The starting design is a 71-residue minibinder that lies along one edge of its target's β-sheet, with helices resting on either side. The target is the preprotein translocase subunit SecB from Desulfurellales. Structures and binding changes alike are computed, and no measurement confirms them.

Target: MATLEERYNQFNNGLALVNIRTKKLVCEFDDEKLDIPPETQKVYIDKSSYYQVLADNFVRVFQDYTLKIANKENEEDVFVKIDITFLLDFQVGGPIDDEIFNIFSESTVLIDSWPYFRELVQNSLLRMGLAPVIIPPIQFTPPQQQN

Starting design: AEWLRRAGFSEEYARAVEQAEDAPPVRAAPVLHFSFDPSDPLGRLKASPESRELLEYAARFALGEEVRLGQ

This is the structural model for those sequences.
Amino acid sequence: MATLEERYNQFNNGLALVNIRTKKLVCEFDDEKLDIPPETQKVYIDKSSYYQVLADNFVRVFQDYTLKIANKENEEDVFVKIDITFLLDFQVGGPIDDEIFNIFSESTVLIDSWPYFRELVQNSLLRMGLAPVIIPPIQFTPPQQQN
Amino acid sequence: AEWLRRAGFSEEYARAVEQAEDAPPVRAAPVLHFSFDPSDPLGRLKASPESRELLEYAARFALGEEVRLGQ
Repeated sequence: MATLEERYNQFNNGLALVNIRTKKLVCEFDDEKLDIPPETQKVYIDKSSYYQVLADNFVRVFQDYTLKIANKENEEDVFVKIDITFLLDFQVGGPIDDEIFNIFSESTVLIDSWPYFRELVQNSLLRMGLAPVIIPPIQFTPPQQQN
Repeated sequence: AEWLRRAGFSEEYARAVEQAEDAPPVRAAPVLHFSFDPSDPLGRLKASPESRELLEYAARFALGEEVRLGQ
């Protein structure tokens, strides 16, 4: 009986992002809140995802991002909302199931899609005539090793 | 999908897309929650405690080693 680690390693063998597409982009802002100073605002980002099996060796991930720029002291006081759905098509080395997807979605899918999310948000803010907000990268710190 | 072939994608991938067009999505992963203060010049991204746990657990499988969300 294969362990989850063994099944994930098989899935990950030959894993490659084949295509990424923007399926949905919806941008809204409150025009009465122009020139909002950065010190009054906080940015909230929610990420959710689900998948579709395309074939034995291809998986499509639907990556949903919701970005809100809101009052630092009141998260419900939203100035800007951006909703994005990406389609990420992956070639995969083994079968996917919910256990593997929970790992995959929070790792490779997130890492691969985050730069596209960062760019699209910046572009969208500029098109709305708003000040840019620079979304930080996602970075992992490796464990300390003697090498 | 013929447009994929014209764009230079492989026949294997194009066929996979065509065969799956009506397949329903299977299941959502847990929602991750991030935030940051845009006035912070260091640009630190924060995750909720639950999201950080999920990310770090998943990264062990993807990277094959223990890691932490960058701080």

Binder L32, F34 and F36 pair backbone to backbone with target K47, I45 and V43. The binder's second helix covers target L54 and F58, its third lies against target Y8, I103 and E106, and its tail follows the target strand around F140. This design is the first lead, and each variant is built on the current lead and compared with it.

Problem: I'm tempted to drop F34->Y with L55->E from the panel. Would that mean missing a better binder?

Solution: No, predicted binding declines. Binder Y34 keeps its backbone pairing but trades contact with target W114 for I138. Binder E55 no longer touches target E106, perhaps because like charges repel. Both mutations add polarity where greasy side chains sat, and either could be responsible.

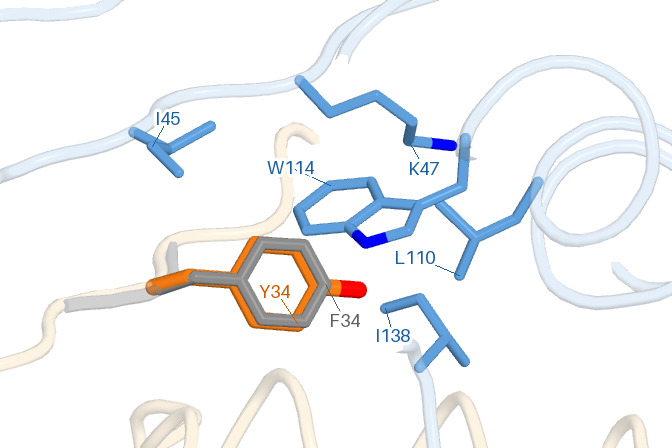
F34->Y near target I45, W114 and I138, with the old side chain gray, the new one orange and target residues blue. Each close-up shows one of several predicted models, with close polar atoms joined by dashes; a bond that most other predictions lack is treated as absent in the text.

Problem: Would the variant with F9->Y and E65->L bind better or worse than the current lead?

Solution: Better, in the prediction. Binder Y9 adds a hydrogen bond to target N19 and reaches V18. Binder E65 had no lasting contact, whereas leucine settles against target F140, T141 and P142, a largely nonpolar patch that plausibly suits it. The tail gives up some backbone bonds, but both mutations are carried forward.

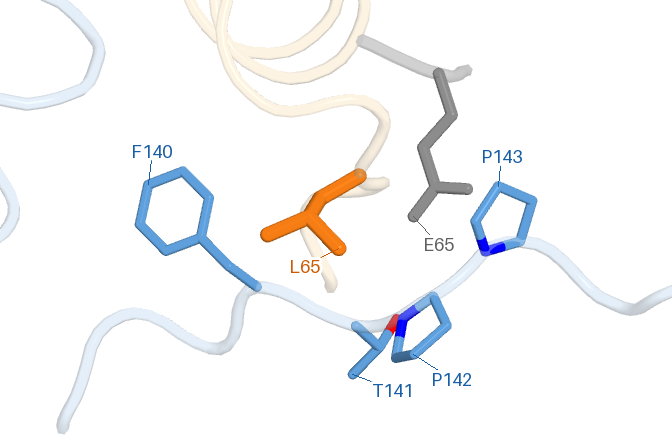
E65->L beside target F140, T141 and P142, with the old binder overlaid on the new pose.

Problem: How do E12->G and A62->Q change affinity?

Solution: They are predicted to lower it. Glycine loses binder E12's hydrogen bond to target N57, only grazes F58, and may loosen the helix. Binder Q62 leaves target Y8 for S107 and F140, while its neighbor L63 loses those same partners.

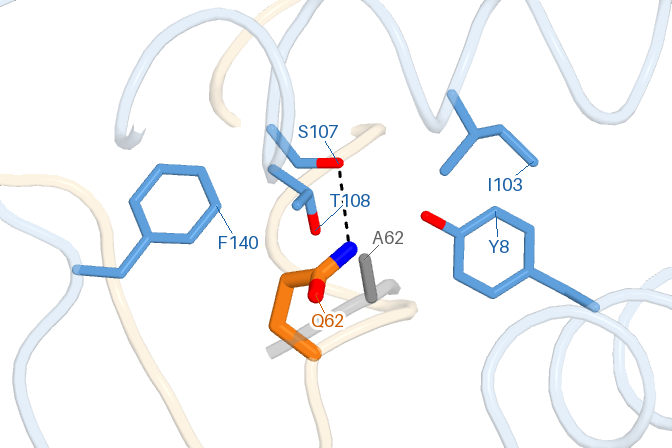
A62->Q among target Y8, S107 and F140.

Problem: Would dropping Y57->D with A62->Y mean missing a better binder?

Solution: No, computed binding falls sharply. Aspartate gives up binder Y57's contact with target I103, and binder A58 loses it too. Binder Y62 still meets target Y8, but a ring in place of a methyl group may push the helix away.

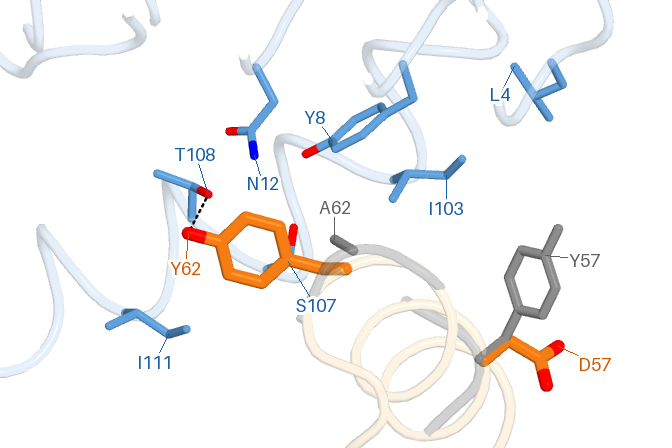
A62->Y and Y57->D near target Y8, I103 and S107.

Problem: Would L32->V with L65->Q bind better or worse?

Solution: Worse, by prediction. The shorter binder V32 holds target K47 but no longer reaches E106. Polar Q65 on the binder lets go of target F140, T141 and P142, consistent with that patch preferring a hydrophobic partner.

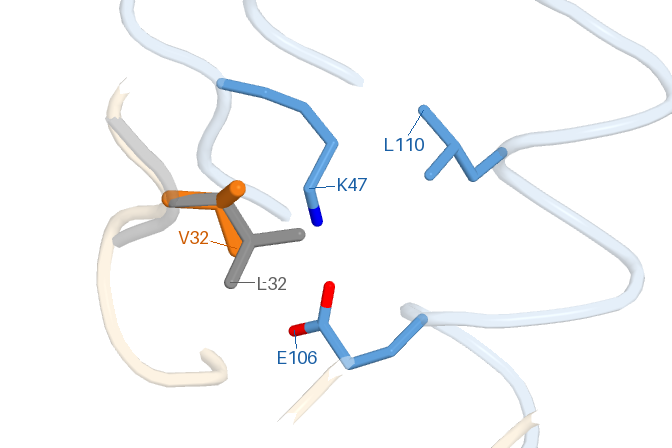
L32->V near target K47, E106 and L110.

Problem: What do V31->I and V67->F do to affinity?

Solution: They probably lower it. Binder position 31 only brushes target D46, K47 and S48 with either side chain. Binder F67 keeps valine's contact with target F140 and adds I138, so the contacts do not explain the decline.

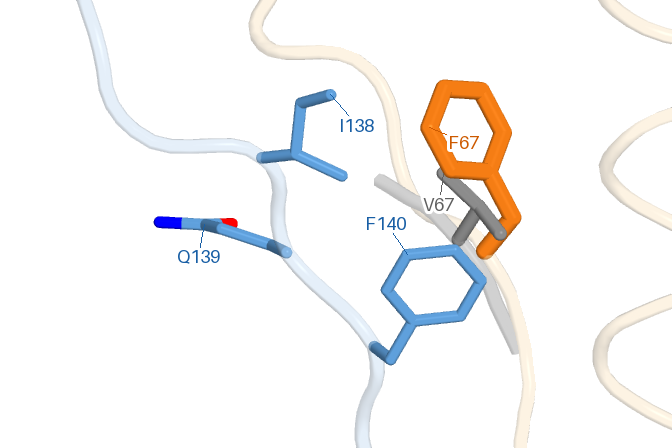
V67->F beside target I138, Q139 and F140.

Problem: I'm tempted to drop F34->D with R68->L. Would I miss a better binder?

Solution: No, modelled binding is far weaker, and the pose shifts. Binder D34 loses phenylalanine's hold on target I45 and W114, probably because a charge is costly on that hydrophobic surface. The strand slips, leaving binder F36 paired with target I45. Binder L68 also loses arginine's contacts with target Q139 and T141.

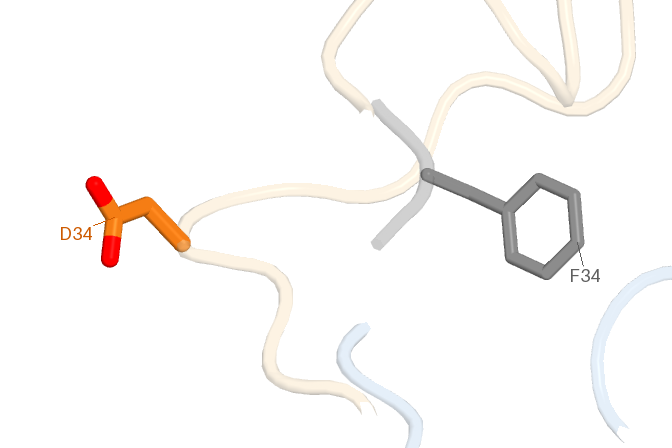
F34->D, with the old binder overlaid on the new pose.

Problem: Would V26->I with R68->H bind better or worse than the current lead?

Solution: Neither; the prediction is about the same. Binder I26 meets target Y51 just as valine does. Binder H68 preserves the backbone bond to target Q139 and adds a hydrogen bond to T141, so arginine itself seems dispensable. Neither mutation is retained.

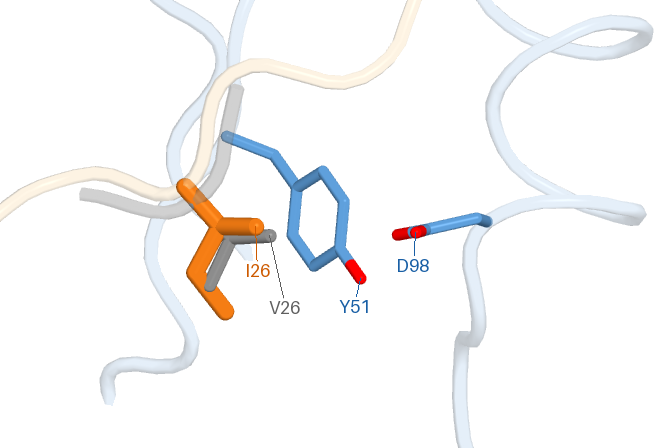
V26->I near target Y51 and D98.

Problem: How do L45->F and A58->D affect affinity?

Solution: They are expected to reduce it. Binder F45 touches target W114, P136 and I138 as before, but binder F36 loses target I45 and I134, possibly through crowding. Binder D58 puts a negative charge against greasy target I103 and acidic E106, another plausible cost.

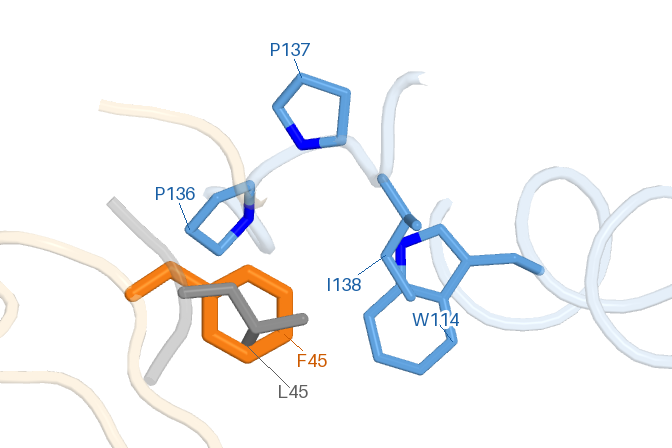
L45->F against target W114, P136 and I138.

Problem: If Y9->T with S35->W leaves the panel, is a better binder lost?

Solution: No, predicted binding is about the same. Binder T9 gives up target V18 and N19, while binder W35 keeps serine's contact with target Y44 and extends to K42. The changes may cancel, or both may matter little.

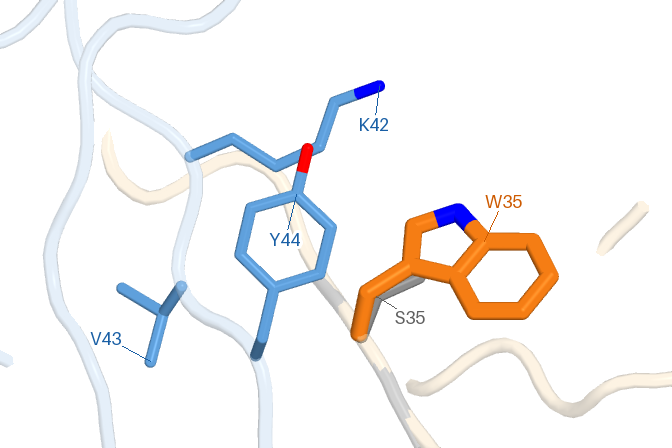
S35->W beside target K42, V43 and Y44.

Problem: Would L45->I with A58->L bind better or worse?

Solution: Worse, as computed. Both binder positions keep their partners, but binder Y57 loses target I103, as it does with aspartate at 58. That repetition suggests position 58 has little room, although position 45 changes in both variants too.

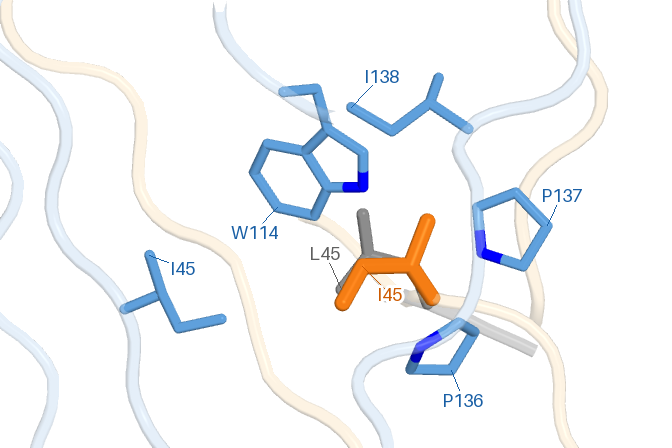
L45->I near target W114, P136 and I138.

Problem: How do A16->L and A62->I change affinity?

Solution: Predicted affinity drops steeply. Binder L16 stays on target L54 and F58, and binder I62 adds target I103 to Y8. Their neighbors lose out: binder E12 leaves target N57 and F58, and binder F61 leaves target Y8. The alanines may be what lets these helices sit close.

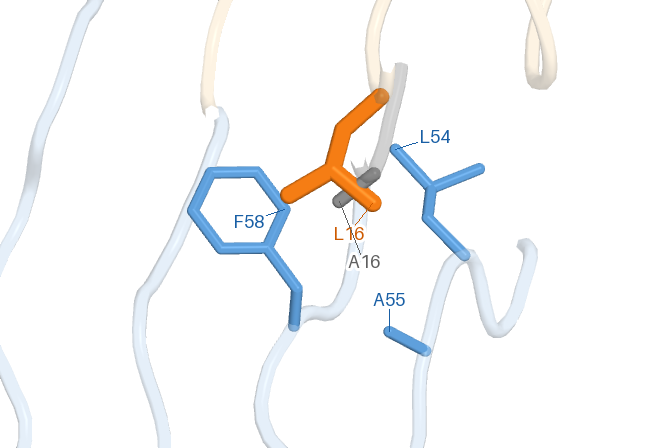
A16->L near target L54, A55 and F58.

Problem: I'm tempted to drop A28->H with R44->Q. Would that cost me a better binder?

Solution: No, the two designs are predicted to bind about equally. Binder H28 exchanges alanine's contacts with target D98 and F101 for Y50. Binder position 44 is peripheral before and after, only skimming target P136.

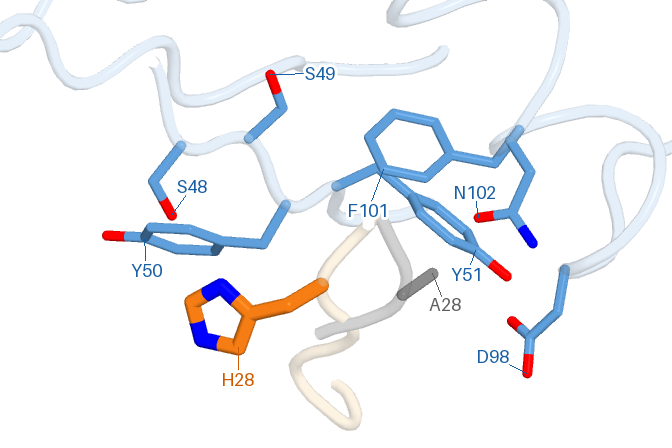
A28->H among target Y50, D98 and F101.

Problem: Would L32->R with V67->N bind better or worse than the current lead?

Solution: Far worse, in the model. Binder R32 keeps leucine's contacts and forms a salt bridge with target E106, but binder N67 loses target F140 and binder F34 loses target W114. The new charge pair apparently cannot make up for the lost hydrophobic packing.

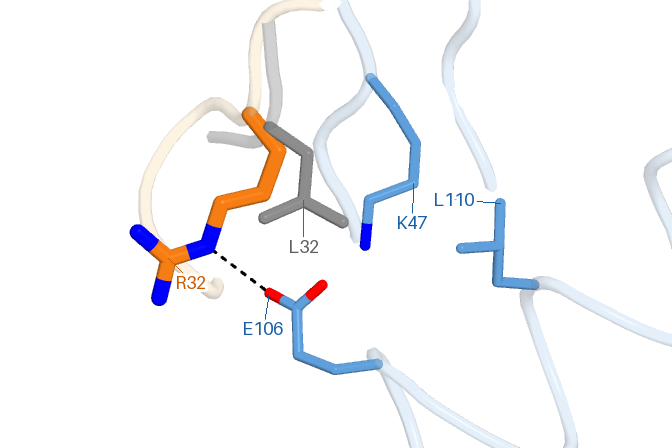
L32->R near target K47, E106 and L110.

Problem: What happens to affinity with R27->K and L32->F?

Solution: It probably falls. Binder K27 reaches target Y51 and D98, where the lead's arginine makes only glancing contacts nearby. Binder F32 keeps target K47 and E106. The ring may fit less well, but the contacts give no clear reason.

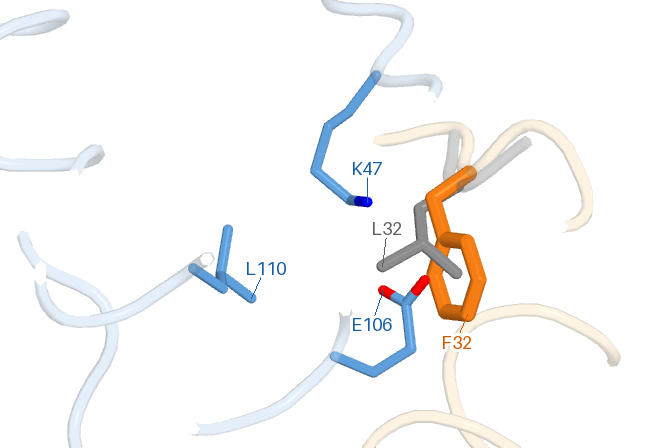
L32->F beside target K47, E106 and L110.

Problem: Would omitting L32->I with G43->Y mean missing a better binder?

Solution: No, computed binding stays about level. Binder I32 reproduces leucine's contacts. Binder Y43, unlike glycine, lies against target I134 and P136 and hydrogen-bonds to the I134 backbone. Binder F36 loses target I45 and I134, which may offset that gain.

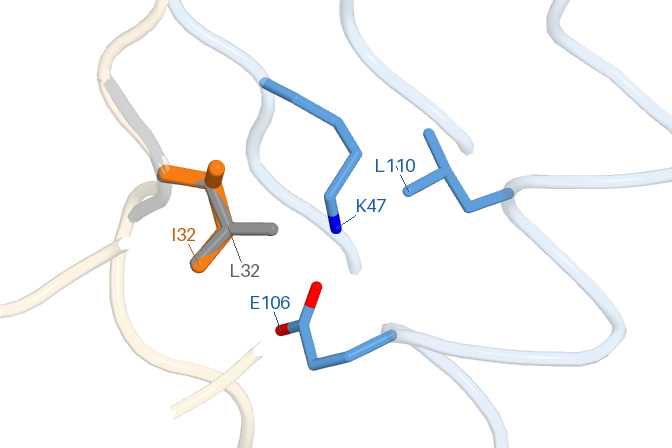
L32->I near target K47, E106 and L110.

Problem: Would V31->I with S39->A bind better or worse?

Solution: Neither, by prediction. Binder I31 again makes only light contact, and binder position 39 moves from target P38 to E39. Since V31->I seems harmless here, V67->F is the likelier cause of the decline when those two are paired.

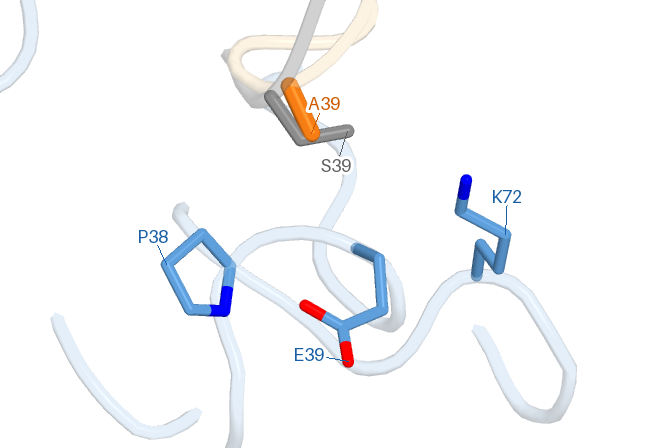
S39->A near target P38, E39 and K72.

Problem: How do Y13->F and F61->Y change affinity?

Solution: They probably lower it. Without its hydroxyl, binder F13 loses the hydrogen bonds to target N19 and D89, a likely cost. Binder Y61 stays on target L4, Y8 and I103 and trades packing on E5 for a hydrogen bond to its backbone.

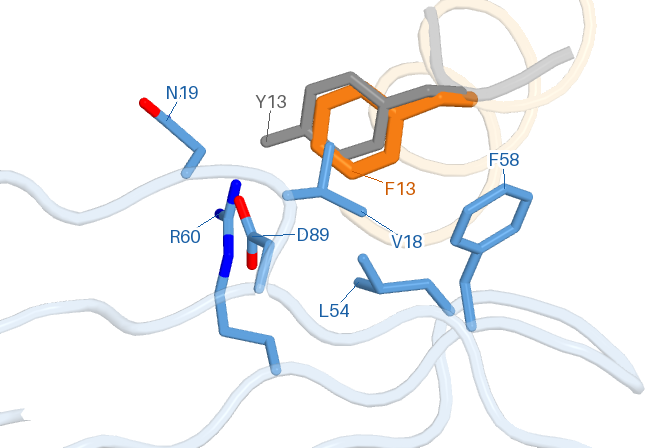
Y13->F among target V18, N19, F58 and D89.

Problem: I'm tempted to drop V26->I with A28->T. Would that mean missing a better binder?

Solution: Yes, keep it; it is predicted to bind better. Binder I26 holds target Y51 as before. Binder T28 keeps target D98, leaves F101 and hydrogen-bonds to N102, which also gains a bond to the backbone of binder A29. V26->I makes little difference alongside R68->H, so threonine is the likelier contributor. Both mutations are carried forward.

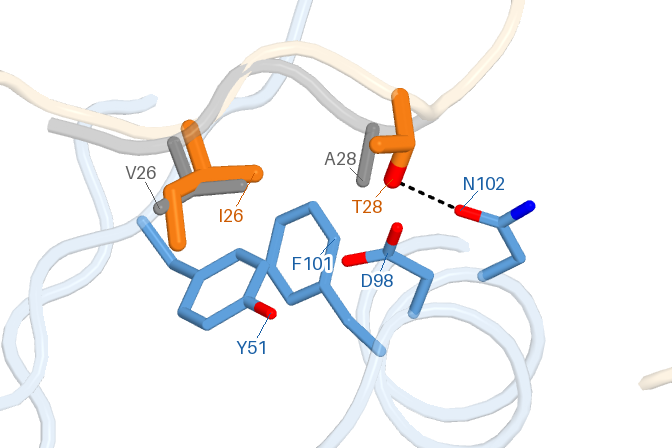
A28->T and V26->I near target Y51, D98, F101 and N102.

The best design overall carries F9->Y, V26->I, A28->T and E65->L. Its modelled interface is confident, and it is predicted to bind far better than the start.

Final design: AEWLRRAGYSEEYARAVEQAEDAPPIRTAPVLHFSFDPSDPLGRLKASPESRELLEYAARFALGLEVRLGQ

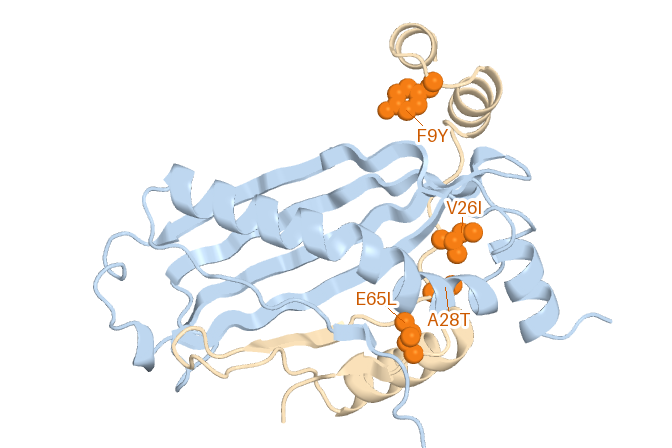
The final complex, with the target pale blue, the binder pale orange and side chains that differ from the start as orange spheres.

The predictions favor a binder strand that stays paired with target V43, I45 and K47. That strand carries leucine or isoleucine at 32 and phenylalanine at 34 and 36, with binder L45 nearby against target W114 and P136. Around target F140, they favor moderately sized hydrophobic residues, binder L65 and V67. Polar groups look most useful where a partner is within reach, as with binder Y13 at target N19 and D89, E12 at target N57, and T28 at target N102.

Because the mutations come in pairs, advice on any single position is an inference. The predictions lean toward keeping alanine at binder 16, 58 and 62, where the helices lie close to the target. They disfavor charged or polar replacements at binder 34, 55, 57, 65 and 67, and extra bulk that gains a contact while dislodging its neighbors.